# Minibinder substitutions against a bacterial YdhG-like protein

The target was a bacterial YdhG-like domain-containing protein, possibly one domain of a longer chain. Its site consisted mainly of strands and loops, with a tyrosine-rich hydrophobic surface and several arginines.

Target sequence: MRKPAKSAVAKKSKSADNKTKPTDADVQAFIAKVANPQRRKDAEILFDLMKKTTGLQPKMWGPSIIGFGSYHYKYESGREGDMCMTGFSPRAAALVVYLIGGVPRTDPLWGTLGKHRLGGSCLYVSKIADIDLSVLEKLIVKSVAYMKKTYQTGA

Starting binder, a helical design of 63 residues: QSFEEEAEEMLELQIVFFMPRLSERQAERFERDIRRSFRRLMKEGPTSDELDRLYEAHEEKFQ

Computed backbone of the complex, before any changes:
């Protein structure tokens, strides 16, 4: 539940004003603390891939999301804030890749990616070895291009 | 930060991540439904895996 339950605080999203946006060093420290060695190595691979693909510096968003870039959202409801343009999270059950701009399910890249699951804008991967990183890179490029076209974005 | 506090923070972020793909009405329905399910699940003492699956299940409705 958001801090001011239901209130007229304009129901501004608590996430719209993240308290800190740590530097690259904070992200690397977070990855180093990932207990599962395979997940940790996979997170390092994704970190390098996204940094290269986006040309941006990583920042932590919340407890476990490593994000690259930012975009500003403003909905008709008055909900407004900033969020990373793309990113990933080394979660307990999977590596989660946030392709927020989305890539249509009909795009043939999905069939060449390898073993994965999709939930909305979230791509779930059990291990990096299950997927083709060059295909993932193309998916990231498509998603980021959509975000830059659609929203006010930043580094 | 407790497991519950981290879970609540992650829920808020998941909602925001999904918003760009949704119309205003879809966003209201998504947010209402996932918050209701989250409150119900939290009473059961879920694992992180169960929370991740909850997020995935609600997101799949809008593919």

All structures and all gains or losses in binding were computed, and none was checked by experiment. Each candidate was made from, and compared with, the best design so far. Residues belong to the binder unless marked as the target's.

## Asparagine in place of Arg21

Asparagine at position 21 was predicted to strengthen binding and was carried forward. Arginine had rested against target Gly120 and Ser121, whereas the shorter amide hydrogen-bonded to target Ser121 and the backbone of target Ile100, apparently a better fit to nearby polar groups.

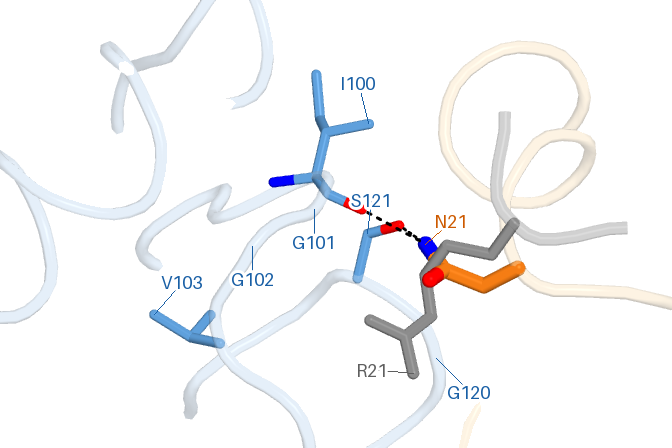
Asparagine (orange) in place of Arg21 (gray), with target residues including Ile100, Gly120 and Ser121 in blue. Dashes in these pictures mark polar contacts in a single prediction; the text counts only contacts that most of the models share.

## Proline in place of Val16

With proline at position 16, the candidate scored below the best design so far. Both residues touched target Tyr73 and Met83, so the cost may have been internal: proline lacks the backbone hydrogen that helps hold a helix together.

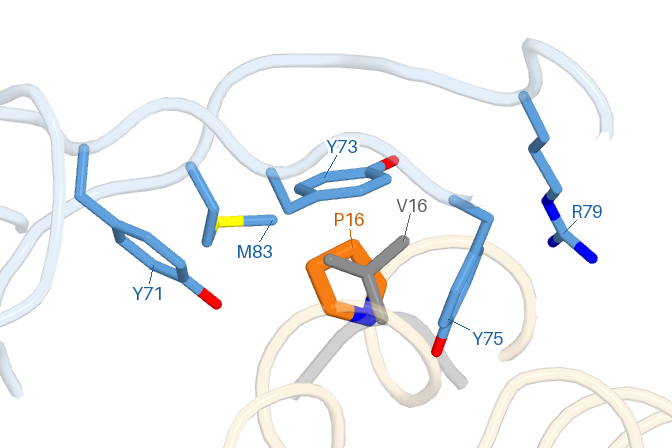
Proline in place of Val16, near target Tyr73 and Met83.

## Isoleucine in place of Phe17

Isoleucine at position 17 was computed to be favorable and was kept. It retained the ring's contacts with target Met83, Tyr98 and Ile100 but lost target Ile65 and Cys84, and positions 17 and 21 lost their hydrogen bonds to target Ser121. The smaller side chain may have let the binder settle differently, since Phe18, Glu60 and Phe62 gained contacts with target Cys122, Tyr124 and Gly120, respectively.

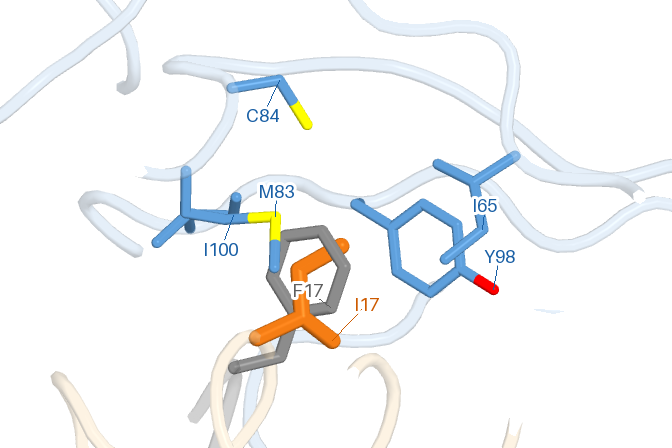
Isoleucine in place of Phe17, among target Ile65, Met83, Tyr98 and Ile100.

## Leucine in place of Tyr55

The Leu55 candidate was expected to be a weaker binder. Tyrosine, on the third helix, had lain against target Arg91, which leucine only grazed. A flat ring probably offered the arginine a better surface.

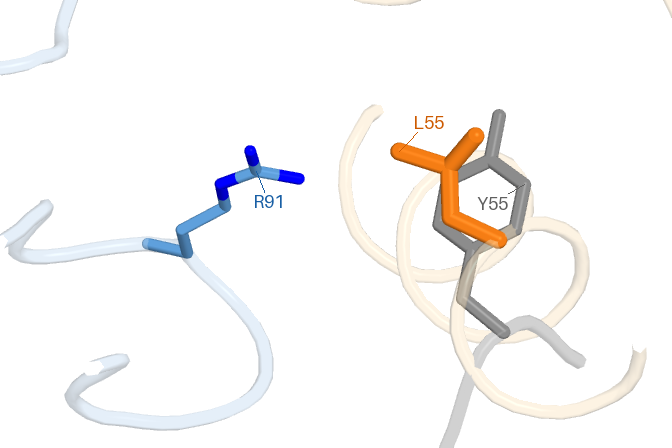
Leucine in place of Tyr55, beside target Arg91.

## Arginine in place of Glu31

Arginine at position 31 made the design far less likely to bind, by the model. Glutamate had formed a salt bridge from the second helix to target Arg79. Reversing the charge plausibly introduced repulsion, although no reliable bound arrangement emerged to show it.

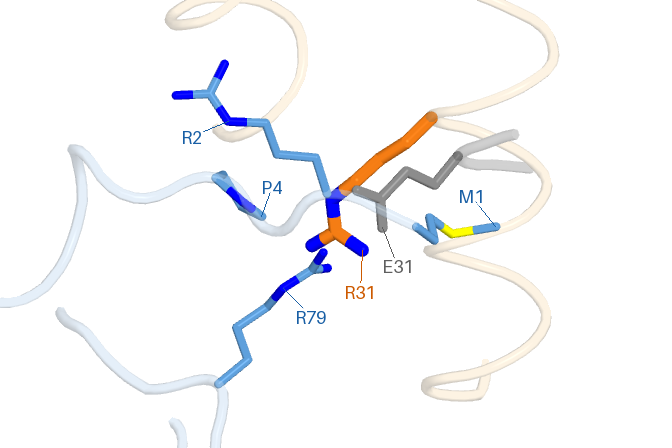
Arginine in place of Glu31, overlaid on the earlier pose near target Arg79.

## Glutamate in place of Ser48

Glutamate at position 48 scored above serine and was retained. Serine had made no lasting target contact. The longer, negative side chain reached from the third helix to target Arg91 and Ala92, forming a salt bridge with the former and a hydrogen bond with the latter's backbone. These links probably outweighed contacts lost by Gln14 and Phe18.

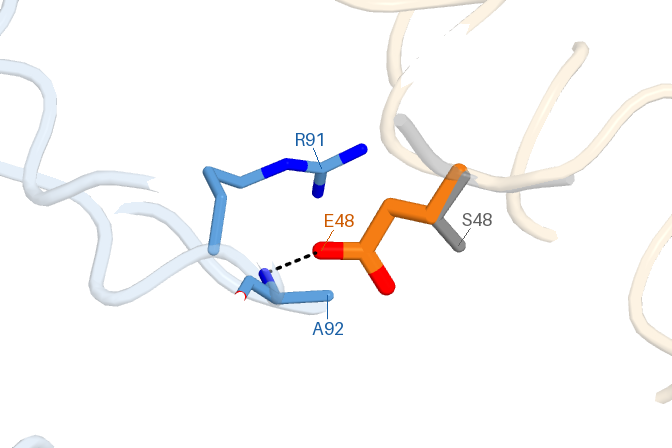
Glutamate in place of Ser48 near target Arg91 and Ala92, with the old binder overlaid on the new pose.

## Lysine in place of Glu24

Lysine at position 24, in the second helix, was predicted to weaken binding sharply. Although close to the like-charged target Glu76, glutamate had hydrogen-bonded to that residue's backbone and to target Ser77. Lysine merely touched target Glu76, and Pro20 lost its packing too. The hydrogen bonds may have mattered more than matching charges.

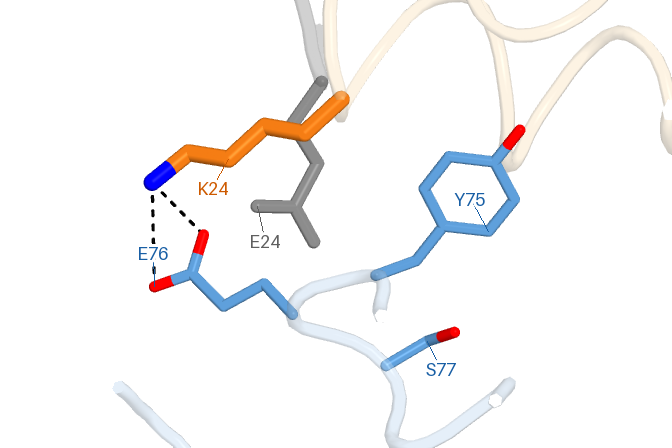
Lysine in place of Glu24, beside target Tyr75, Glu76 and Ser77.

## Valine in place of Pro20

Valine at position 20 left predicted binding about the same, so proline stayed. Both small hydrophobic residues sat against target Tyr71, Ile100 and Tyr151, suggesting that proline's ring was not essential.

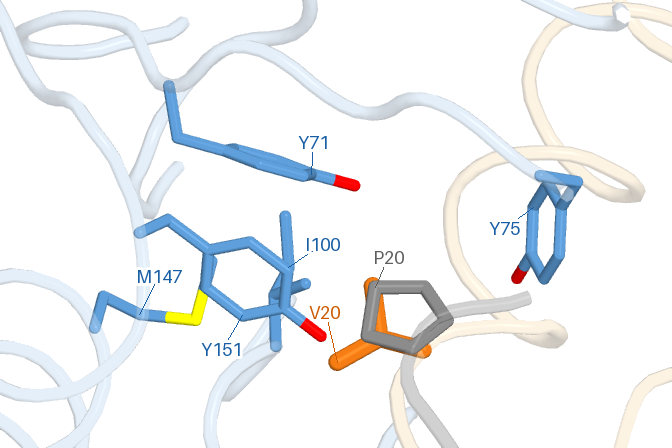
Valine in place of Pro20, near target Tyr71, Ile100 and Tyr151.

## Tyrosine in place of Asn21

The Tyr21 candidate scored far below the best design so far. In that design asparagine again hydrogen-bonded to target Ser121, while the tyrosine variant could not be placed with confidence. Since arginine had also trailed asparagine, this spot seemed to suit a compact polar group.

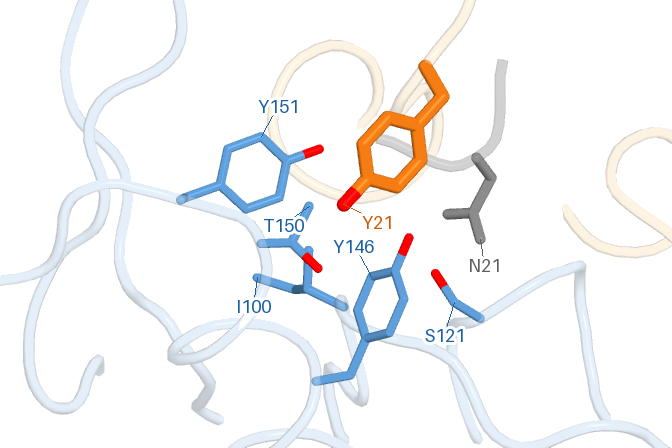
Tyrosine in place of Asn21, overlaid on the earlier pose near target Ile100 and Ser121.

## Methionine in place of Phe18

Methionine at position 18 was expected to give a stronger binder and was adopted. Like phenylalanine, it lay against target Gly120. Its flexibility may have improved the fit elsewhere, as hydrogen bonds appeared between the Ile17 backbone and target Ser121, and between Asp52 and the backbone of target Ala92 and Ala93.

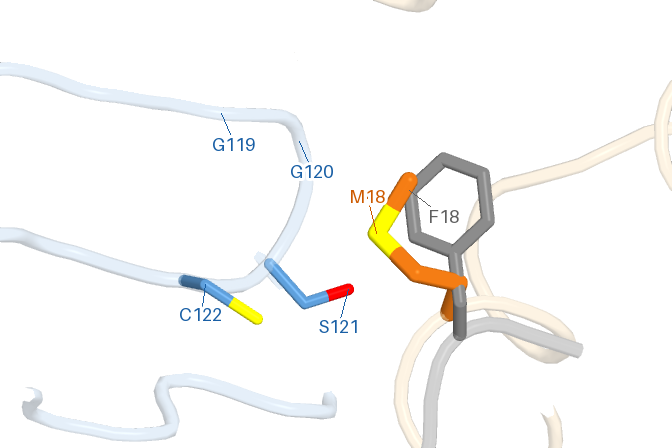
Methionine in place of Phe18, alongside target Gly119 through Cys122.

## Glutamine in place of Phe62

Glutamine at position 62 was computed to be strongly unfavorable. Phenylalanine, in the terminal loop, had only brushed target Gly120, and the variant gave no dependable complex. So slight a contact did not explain the drop, though the ring may have supported the binder's own fold.

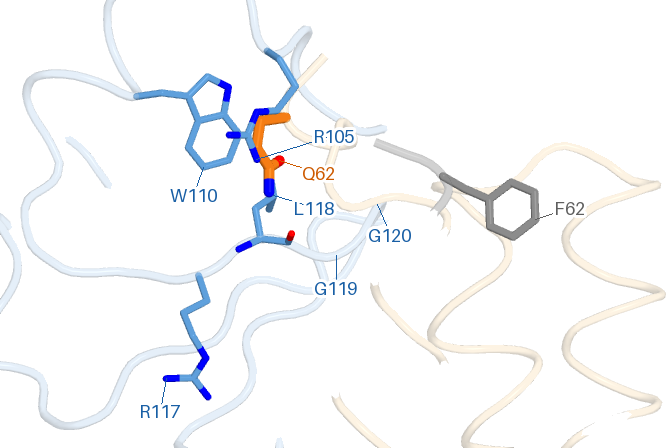
Glutamine in place of Phe62, overlaid on the earlier pose near target Leu118 and Gly120.

## Glutamate in place of Asp49

Glutamate at position 49 scored about level with aspartate and was not kept. Either acid touched target Ala93, and the extra length brought no new partner.

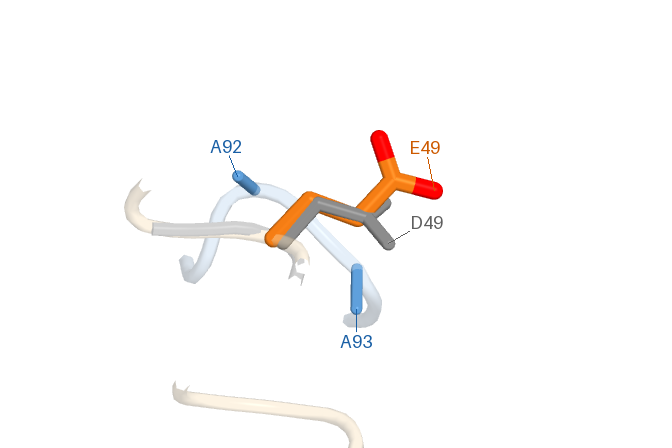
Glutamate in place of Asp49, beside target Ala92 and Ala93.

## Glutamate in place of Asp52

Glutamate at position 52 was predicted to weaken binding. Aspartate had formed a salt bridge with target Arg91 and hydrogen bonds to the backbone of target Ala92 and Ala93. Glutamate lost the bridge and the hold on target Ala93, and Glu48 lost its own bridge. With charge unchanged, the added length probably disturbed a closely fitted network.

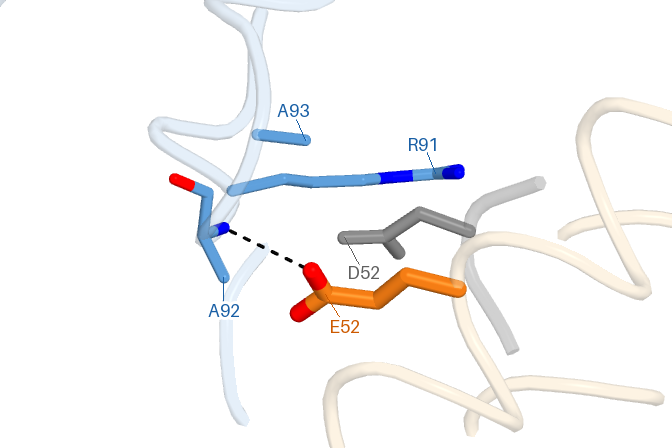
Glutamate in place of Asp52, near target Arg91, Ala92 and Ala93.

## Tyrosine in place of Ile15

By the model, tyrosine at position 15 made binding much less likely. Isoleucine, on the first helix, had scarcely reached target Arg79, and the variant's placement was uncertain. The contacts left this result unexplained.

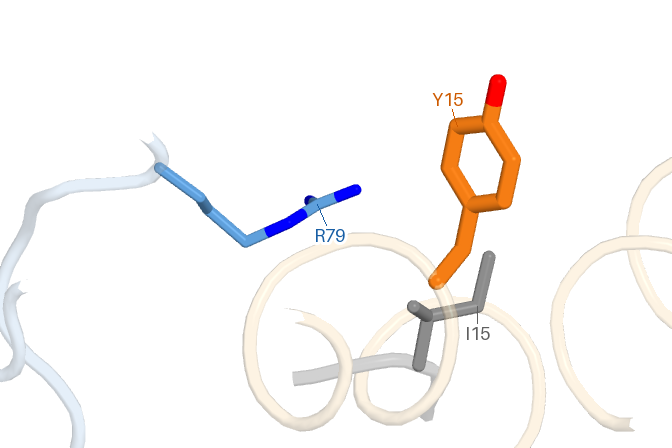
Tyrosine in place of Ile15, overlaid on the earlier pose near target Arg79.

## Glutamate in place of Met10

The Glu10 candidate was expected to be a far weaker binder. Methionine had nestled against target Pro63, Ile65 and Arg91, but glutamate found no stable partner. The binder shifted, and Asn21 lost its hydrogen bonds. A charge was probably costly on this largely nonpolar patch, even with an arginine nearby.

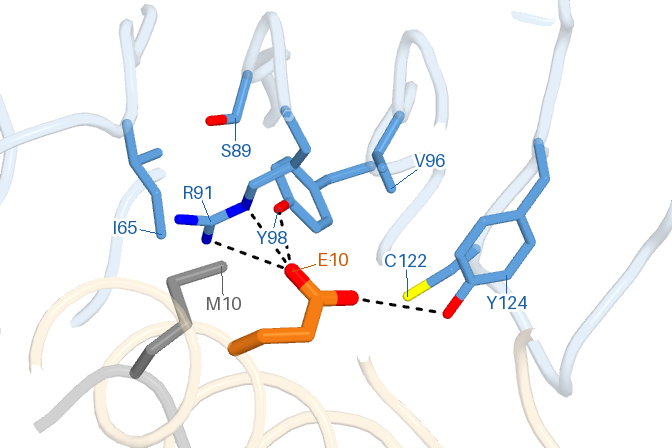
Glutamate in place of Met10, near target Ile65, Arg91 and Tyr98.

## Glycine in place of Glu59

Glycine at position 59 was computed to be roughly neutral and was not adopted. Glutamate had touched target Gly119 and Cys122 and hydrogen-bonded to target Tyr124. Glycine instead made a hydrogen bond between its backbone and that of target Gly120, perhaps offsetting the losses.

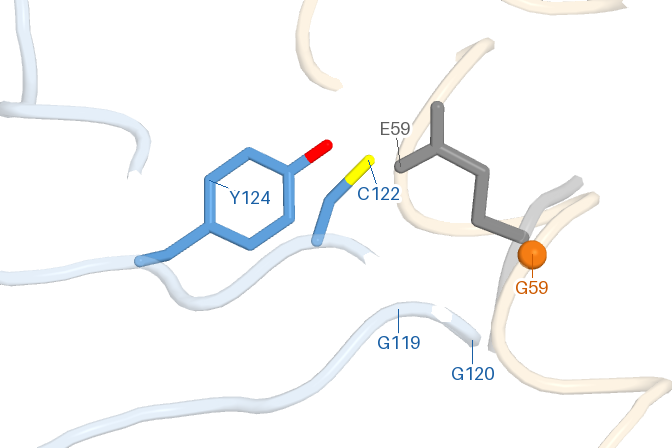
Glycine in place of Glu59, near target Gly119, Gly120, Cys122 and Tyr124.

## Histidine in place of Arg53

Predicted binding hardly moved with histidine at position 53, and arginine remained. Arginine had no persistent target contact and histidine only skimmed target Ala93, consistent with a peripheral position.

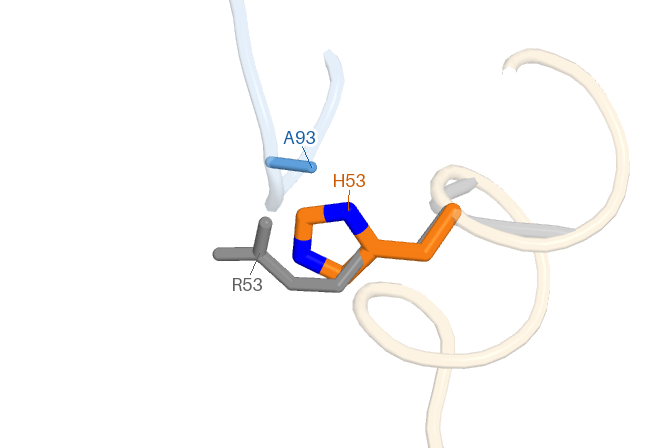
Histidine in place of Arg53, beside target Ala93.

## Arginine in place of Ile15

Arginine at position 15 scored far below isoleucine. It replaced a faint contact with a positive charge close to target Arg79, which Met19 stopped touching. Repulsion may have contributed, but neutral tyrosine had also fared badly, suggesting a broader need for a compact hydrophobic side chain.

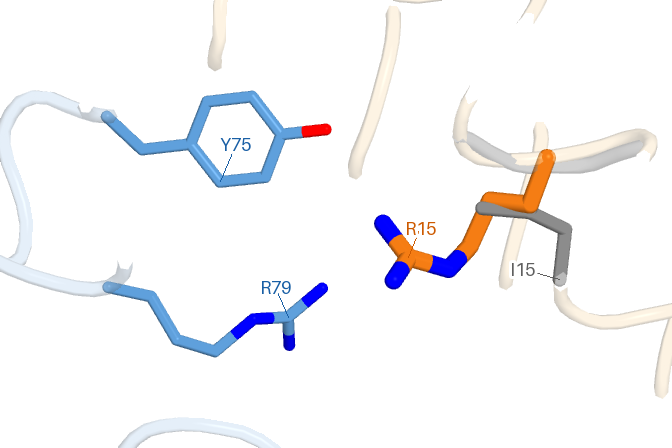
Arginine in place of Ile15 near target Tyr75 and Arg79, with the old binder overlaid on the new pose.

## Alanine in place of Met19

The Ala19 candidate was about as likely to bind, by the model, and methionine stayed. Alanine kept the contact with target Tyr75 and lost the one with target Arg79, which therefore seemed dispensable.

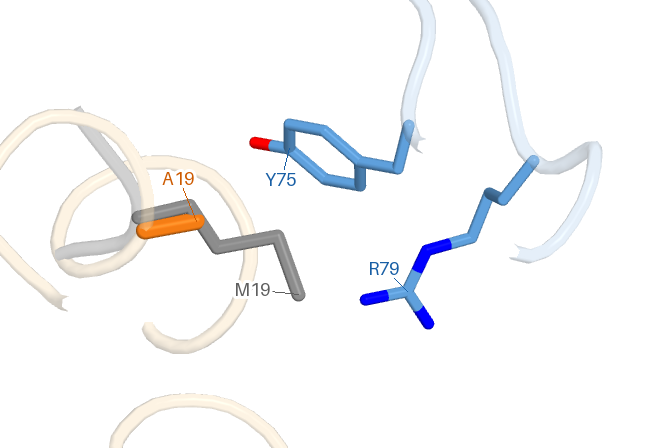
Alanine in place of Met19, beside target Tyr75 and Arg79.

## The final design

The best design overall combined isoleucine in place of Phe17, methionine in place of Phe18, asparagine in place of Arg21 and glutamate in place of Ser48. It scored far above the start, and its interface was predicted with confidence.

Final sequence: QSFEEEAEEMLELQIVIMMPNLSERQAERFERDIRRSFRRLMKEGPTEDELDRLYEAHEEKFQ

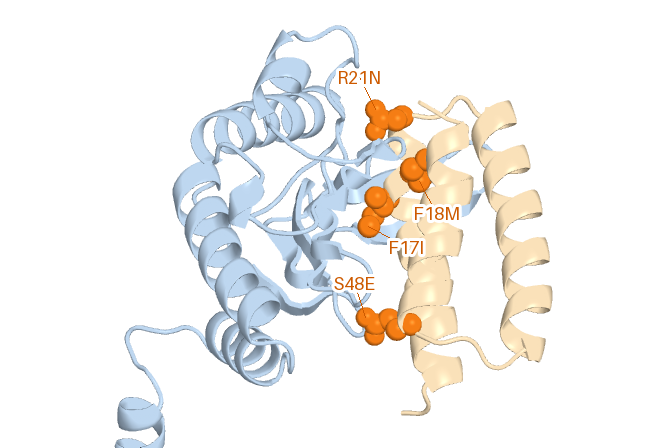
The final complex, with the target pale blue, the binder pale orange and side chains that differ from the start as orange spheres.

## What the predictions favored

Along the first helix, the predictions favored hydrophobic packing. Met10, Leu13, Val16, Ile17 and Pro20 covered a surface that included target Ile65, Tyr73, Met83, Tyr98 and Ile100. Isoleucine at 17 and methionine at 18 were preferred to phenylalanine, and a small amide suited position 21.

Around that patch, they favored acids facing the target's arginines: Glu31 for target Arg79, and a long Glu48 with a short Asp52 for target Arg91. Glu56 also paired with target Arg117 but was never varied. Positions 19, 20, 49, 53 and 59 each tolerated the one alternative tried.

The predictions argued against a negative charge at 10, proline at 16, bulky residues at 15 or 21, and positive charges at 24 or 31. They also favored keeping the rings of Tyr55 and Phe62. As Ile15 and Phe62 showed, a residue with little target contact was not necessarily free to change.